# Mutating a minibinder against ribose 5-phosphate isomerase B

The target is ribose 5-phosphate isomerase B from Chloroflexota: MMKIAIGNDHRGYALKKKIVKWLGEHGHDVNDFGAHSEESADYPDFAHAVAGAIANGEVDRGILICGTGIGMCMTANKLKGIRAALCYKSEYAVLARQHNDANILCLGELNGDEHNLEVLRAFINTAFEGGRHQCRVDKIAGCY

The starting design is a 65-residue minibinder: SERELRETQAQLETNQIRLAAMKKFHKAEPGNQKYAKLVKKLEKKVKELKKEVARLEKEVAHHHH

The predicted pose of the binder on its target:
């Protein structure tokens, strides 16, 4: 059971609905910041909402969806304490969790729903390994 | 210290960015009490952080005199 914030632009709306359904079915508490339609929307506002919730300790994980995921990732990573990872393959989501303690997953809807759901499941179900990785993770924030 | 000042400035920046986004969400859904309460909480936090930045700036300036 985790608290999860999710945000999407208009291109990510359909995938977000599938993700929210999956998360709810698996007992997670979802805070959905929208967008809530396919009408055009500015992705940075959603990245700020989700990243802010993470940075303030209000949720455990964030999920951000746009066309490629790139803009969401760039925007989220501007906030201190955020470790957003753009993942196209489930293997990268596993490593982002295990080695990098990624707290936000960024998805591109262009990658396809089935691939993105596999990536989501890997991100949600993979623990940080800690140990020697903690020192490297700590340096990410120290560059600000 | 200068480190404390930089860290508090970063917290202020993060919360100002979040507040700006949440004001837009509140404007789009004015009846959403979750967003209204969050905007008020963030306004208070930003105000408190601004005071702390000002205090730390004076502290750092004093050590350079």

The site is a mostly helical patch of the target. F33, F46, A49, G52, A53 and L79 offer nonpolar surface, while D45, H48, N56 and E58 add polar and charged groups. The binder's first helix lies along this patch, making contact through residues including N15, I17, R18, M22, K24 and F25, and its second helix contributes K34, Y35 and K41.

All structures and binding outcomes here are computed, not measured. Each round mutates the current lead, meaning the best design so far.

## Round 1: F25L

Here F25L raises predicted binding by a large margin. The original phenylalanine, on the binder's first helix, rests against target F33, D45, F46 and A49, whereas leucine keeps only F46. Nearby, though, binder A21 now meets target D45 and H48, and binder R18 hydrogen-bonds to the backbone of target A49. The salt bridge from binder K41 to target E58 is lost.

A plausible reading is that the bulky ring props the helix away from the surface and a smaller hydrophobic side chain lets it settle. F25L becomes the current lead.

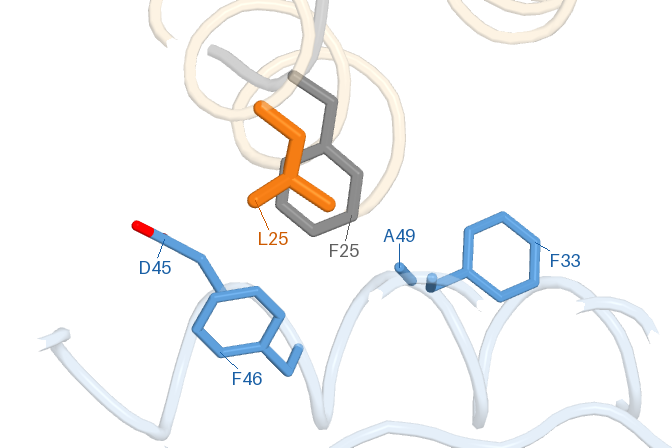
F25L beside target F33, D45, F46 and A49, with the old side chain in gray, the new one in orange and target residues in blue. Only one of the repeated predictions is pictured each time, with dashes for its possible hydrogen bonds; the discussion ignores those that don't recur across predictions.

## Round 2: R18Y

In this binder, R18Y greatly boosts predicted binding. Arginine, on the first helix, lies over target G52 and A53, hydrogen-bonds to the A49 backbone and forms a salt bridge with E58. Tyrosine covers target A49, G52, A53, N56 and E58, and hydrogen-bonds to E58. Elsewhere, binder R6 and L25 pick up target Y144 and F33 respectively, while binder T14 and M22 let go of target L79 and A49.

Glycine and alanine leave a shallow stretch on a helix, which probably suits a flat ring whose hydroxyl can still reach the acid. R18Y joins F25L in the current lead.

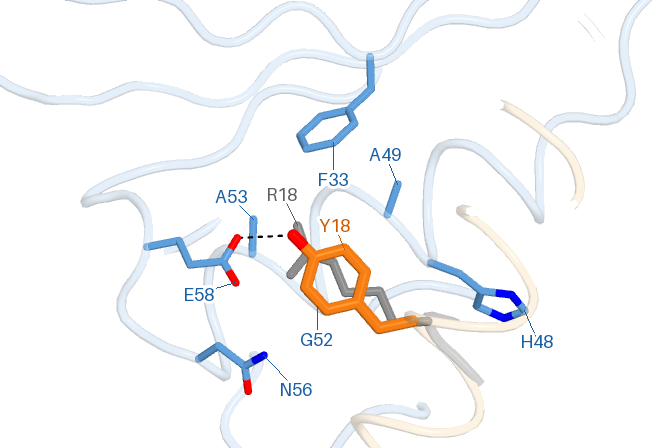
R18Y among target residues including A49, G52, A53, N56 and E58.

## Round 3: E29Y

For the E29Y variant, the interface is predicted to bind about the same. Glutamate in the binder's loop hydrogen-bonds to target H36. Tyrosine instead leans on that histidine and bonds to its backbone, while binder R6 loses target Y144. This looks like an even trade, and the mutation is not kept.

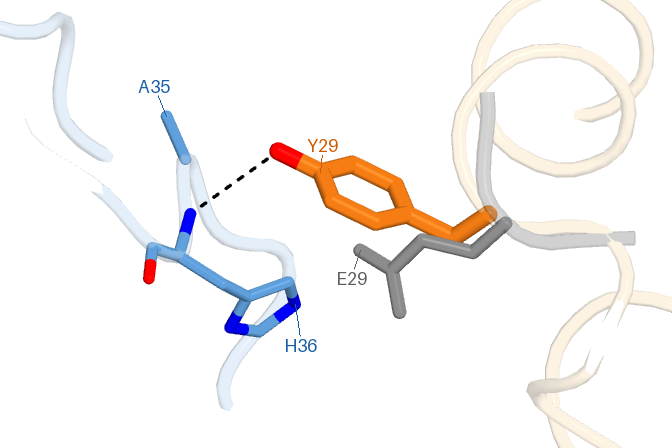
E29Y next to target A35 and H36.

## Round 4: R3E

Taken alone, R3E may well leave predicted binding about where the current lead has it. Near the binder's N-terminus, arginine only grazes target Y144, and glutamate makes no lasting contact. The position seems too peripheral for a charge reversal to matter, so R3 stays.

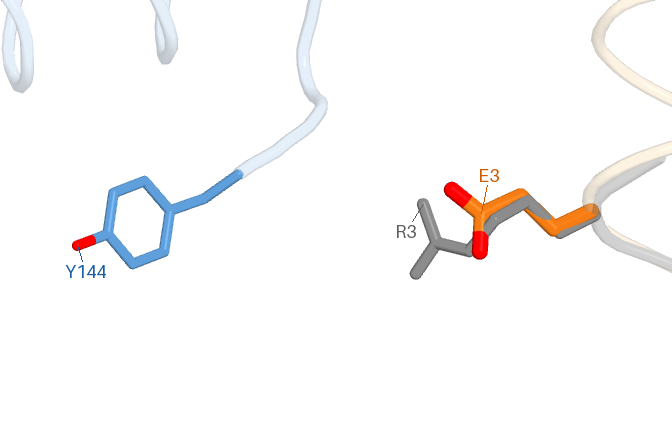
R3E with target Y144.

## Round 5: I17L

Here I17L keeps modelled binding steady. Both isomers sit against target H48 and L79 from the first helix. Binder T14 regains target L79, while several contacts drop out, including binder Y18 with target N56 and binder A21 with target H48. Either branching pattern apparently fills this spot, and the lead keeps I17.

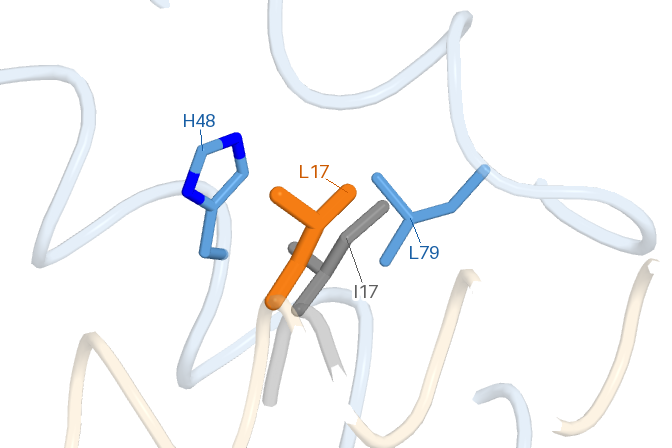
I17L alongside target H48 and L79.

## Round 6: R3K

In this binder, R3K does not noticeably alter computed binding. Lysine preserves the positive charge but gives up arginine's faint touch on target Y144, which binder R6 also loses. Together with R3E, this suggests that charge at position 3 matters little. The lead is unchanged.

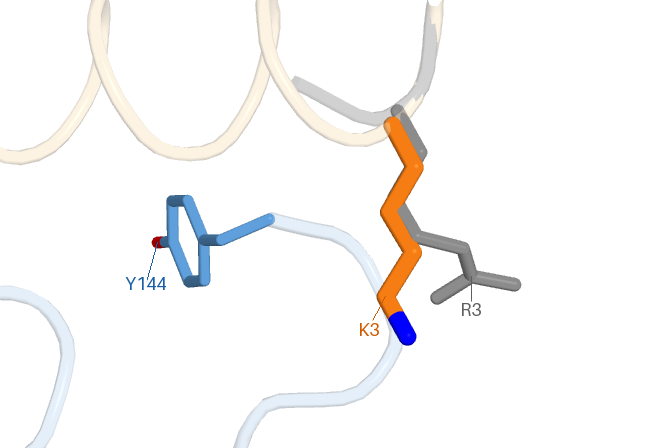
R3K with target Y144.

## Round 7: Y18S

For the Y18S variant, the modelled interface binds far worse. Serine only brushes target H48, A49 and G52, giving up tyrosine's broad packing and its hydrogen bond to target E58. New salt bridges, from binder E13 to target K80 and binder K41 to target E58, do not make up the difference.

A hydroxyl alone seems of little use without a ring to cover the surface and carry it within reach of a partner. Y18 stays.

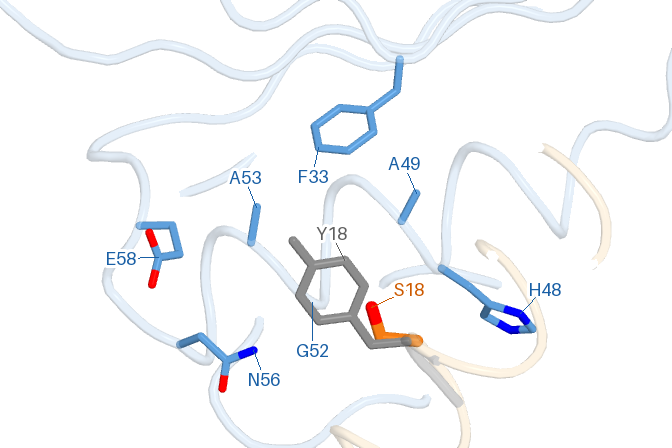
Y18S facing target residues including H48, A49, G52 and E58.

## Round 8: L25I

Taken alone, the L25I variant is expected to bind about as tightly as the current lead. Leucine now touches target F33 and F46, while isoleucine keeps only F46, and binder R6 and A10 lose target Y144. The tie fits the idea that position 25 favors an aliphatic side chain smaller than phenylalanine. L25 is retained.

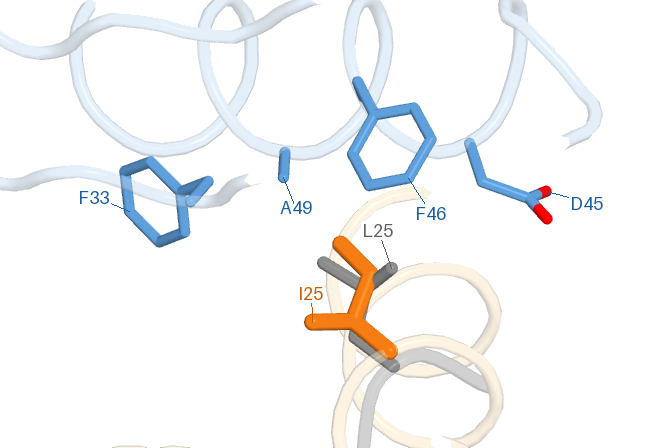
L25I beside target F33, D45, F46 and A49.

## Round 9: Y18W

Here Y18W lowers predicted binding. Tryptophan covers the same target residues as tyrosine, but hydrogen-bonds to the backbone of target A49 instead of to E58. Binder K41 and K45 gain polar links to target E58 and N56, while binder A21 loses target D45 and binder Y35 loses target H36.

The penalty is smaller than with serine, suggesting that ring coverage supplies much of the benefit, with tyrosine's size and hydroxyl adding to it. The lead keeps Y18.

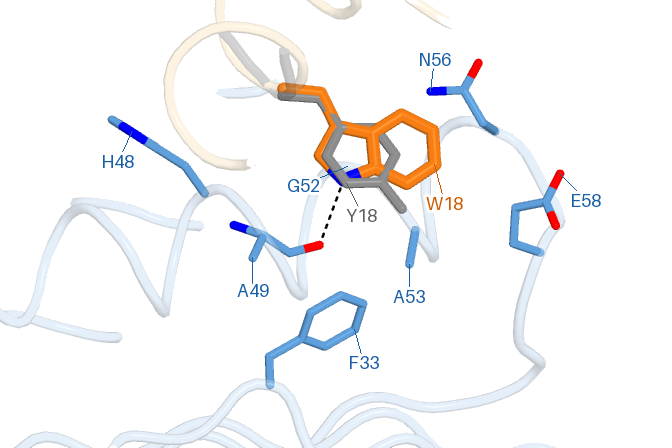
Y18W among target residues including A49, G52, A53, N56 and E58.

## Round 10: M22I

In this binder, M22I leaves predicted binding essentially unaltered. Methionine and isoleucine both reach target F33 from the first helix. Binder K34 gains a hydrogen bond to the backbone of target D32, while binder Y35 loses its bond to target H36. Either nonpolar side chain appears adequate against the ring, and M22 stays.

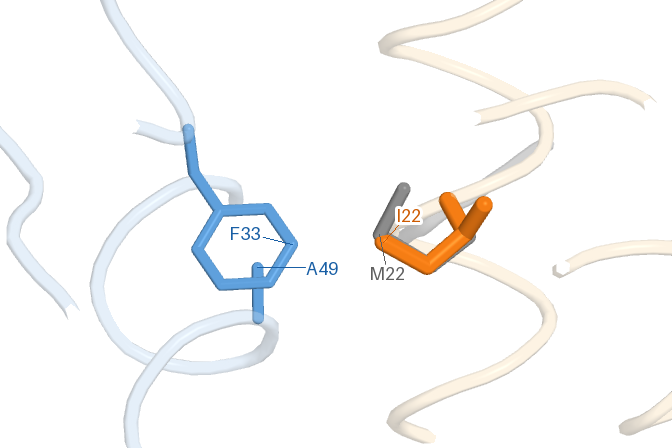
M22I near target F33 and A49.

## Round 11: L42I

For the L42I variant, the computed interface binds no differently to speak of. Leucine, on the binder's second helix, only skims target N56, and isoleucine has no persistent target contact. Binder T14 regains target L79 as binder Y35 loses target H36. A hydrophobic residue of equal size seems to serve equally well, and the lead keeps L42.

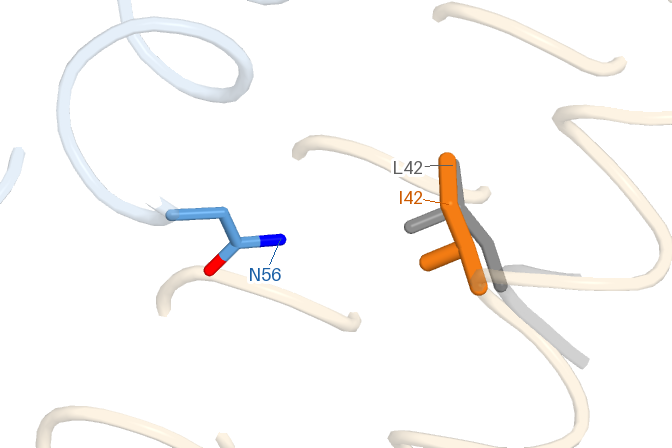
L42I with target N56.

## Round 12: Y35N

Taken alone, Y35N may well match the current lead in predicted affinity. Tyrosine, on the second helix, rests on target F33 and hydrogen-bonds to its backbone and to target H36. Asparagine holds none of these, so the contacts do not explain the tie. The mutation is not carried forward.

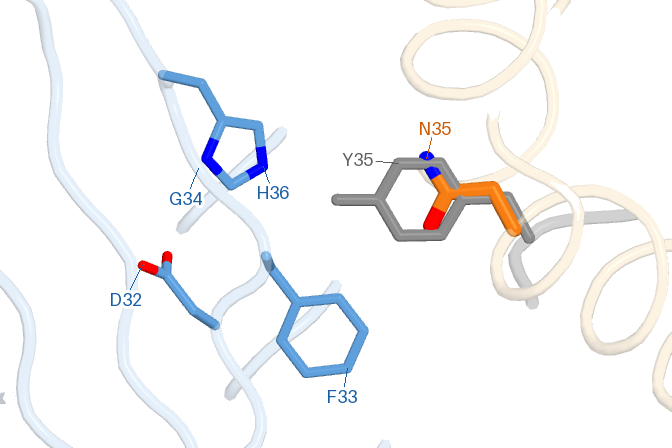
Y35N beside target D32, F33, G34 and H36.

## Round 13: L38I

Here L38I keeps predicted binding level. This second-helix leucine lightly touches target F33 and E58, and isoleucine just grazes F33. Binder E29 also loses its hydrogen bond to target H36. A swap of similar size at a marginal contact appears to be tolerated, and L38 stays.

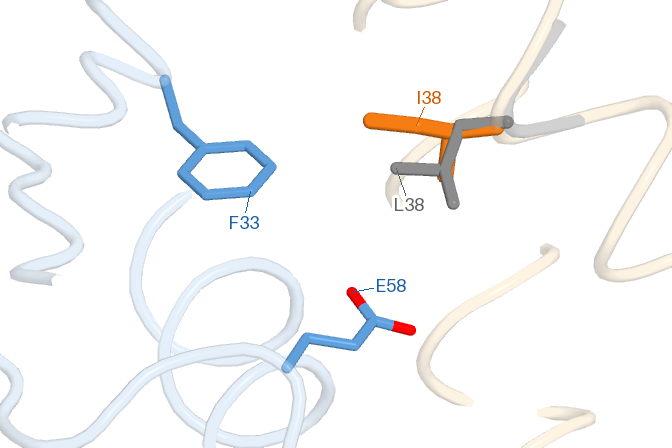
L38I with target F33 and E58.

## Round 14: L38F

In this binder, L38F reduces modelled binding. Phenylalanine makes fuller contact than leucine, pressing on target N31 and F33, and binder K41 regains its salt bridge to target E58. The bond from binder E29 to target H36 disappears, but L38I loses it too without penalty.

The contacts therefore give no clear cause, though the larger ring may crowd the interface. The mutation is dropped.

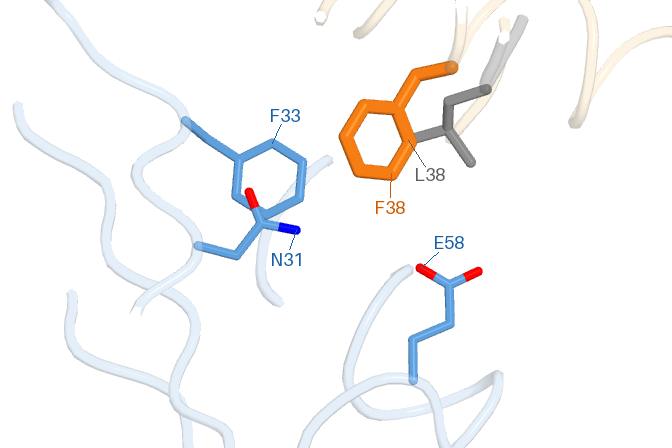
L38F with target N31, F33 and E58.

## Round 15: L42A

For the L42A variant, the interface is predicted to bind far worse. Losing leucine's slight touch on target N56 is an unlikely cause, since isoleucine loses it as well. More tellingly, binder N15 loses its hydrogen bond to target N56, and binder Y18 loses both its packing and its hydrogen bond with target E58. New contacts, including binder A21 and M22 against target A49, do not compensate.

A full-sized hydrophobic side chain at position 42 probably braces the first helix's binding residues, something isoleucine can do and alanine cannot. L42 stays.

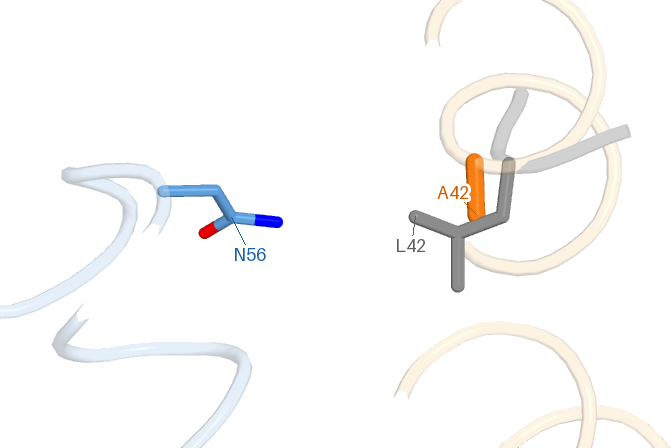
L42A with target N56.

## Round 16: K24Y

Taken alone, the K24Y variant is predicted to bind less tightly than the current lead. Lysine, late in the first helix, lies against target D45 and forms a salt bridge with it. Tyrosine keeps the packing but cannot pair charges, and binder Y35 also loses its hydrogen bonds to target F33 and H36. The missing positive charge beside the aspartate is the likeliest cost, and K24 is retained.

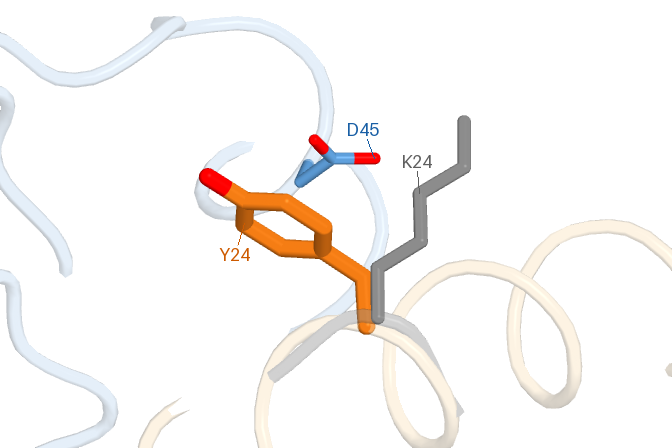
K24Y next to target D45.

## Round 17: E48R

Here E48R keeps computed binding steady. Neither glutamate nor arginine at this second-helix position makes sustained contact with the target, which probably explains why reversing the charge does so little. Binder R6 and A10 lose target Y144 at no evident cost. The lead is unchanged.

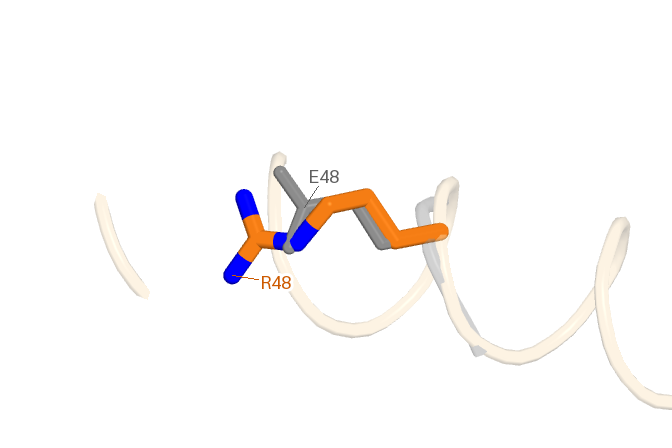
E48R on the binder, with no target residue near enough to draw.

## The overall best design

The best design carries F25L and R18Y, has a confidently modelled interface, and is predicted to bind far better than the start: SERELRETQAQLETNQIYLAAMKKLHKAEPGNQKYAKLVKKLEKKVKELKKEVARLEKEVAHHHH

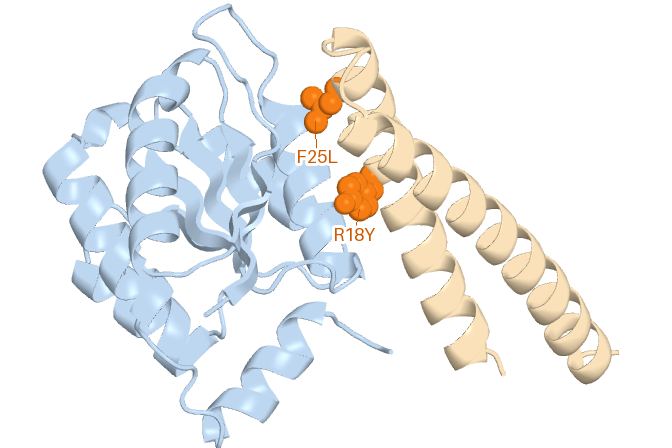
The whole final complex, with the target in pale blue, the binder in pale orange and the side chains changed by R18Y and F25L as orange spheres.

## What this target wants from a binder

The predictions favor a helix seated closely along the target's helical patch, with binder positions 18, 24 and 25 mattering most among the direct contacts tested. Position 18 does best with tyrosine, whose ring covers target A49, G52 and A53 while its hydroxyl reaches E58. Position 25 favors leucine or isoleucine against target F46, and position 24 favors a positively charged lysine beside target D45. On the second helix, position 42 needs leucine or isoleucine among the residues tried, apparently as support, although it hardly meets the target.

The surrounding nonpolar positions accept similar-sized swaps: isoleucine or leucine at binder 17 and 38, and methionine or isoleucine at 22. The mutations tried at binder 3, 29, 35 and 48 make little predicted difference, and contacts with target Y144 can be lost without apparent harm.

The predictions argue against phenylalanine at 25 or 38, arginine, serine or tryptophan at 18, tyrosine at 24, and alanine at 42. Avoid adding bulk merely to gain contacts, since a side chain that touches more of this target can still lower predicted binding.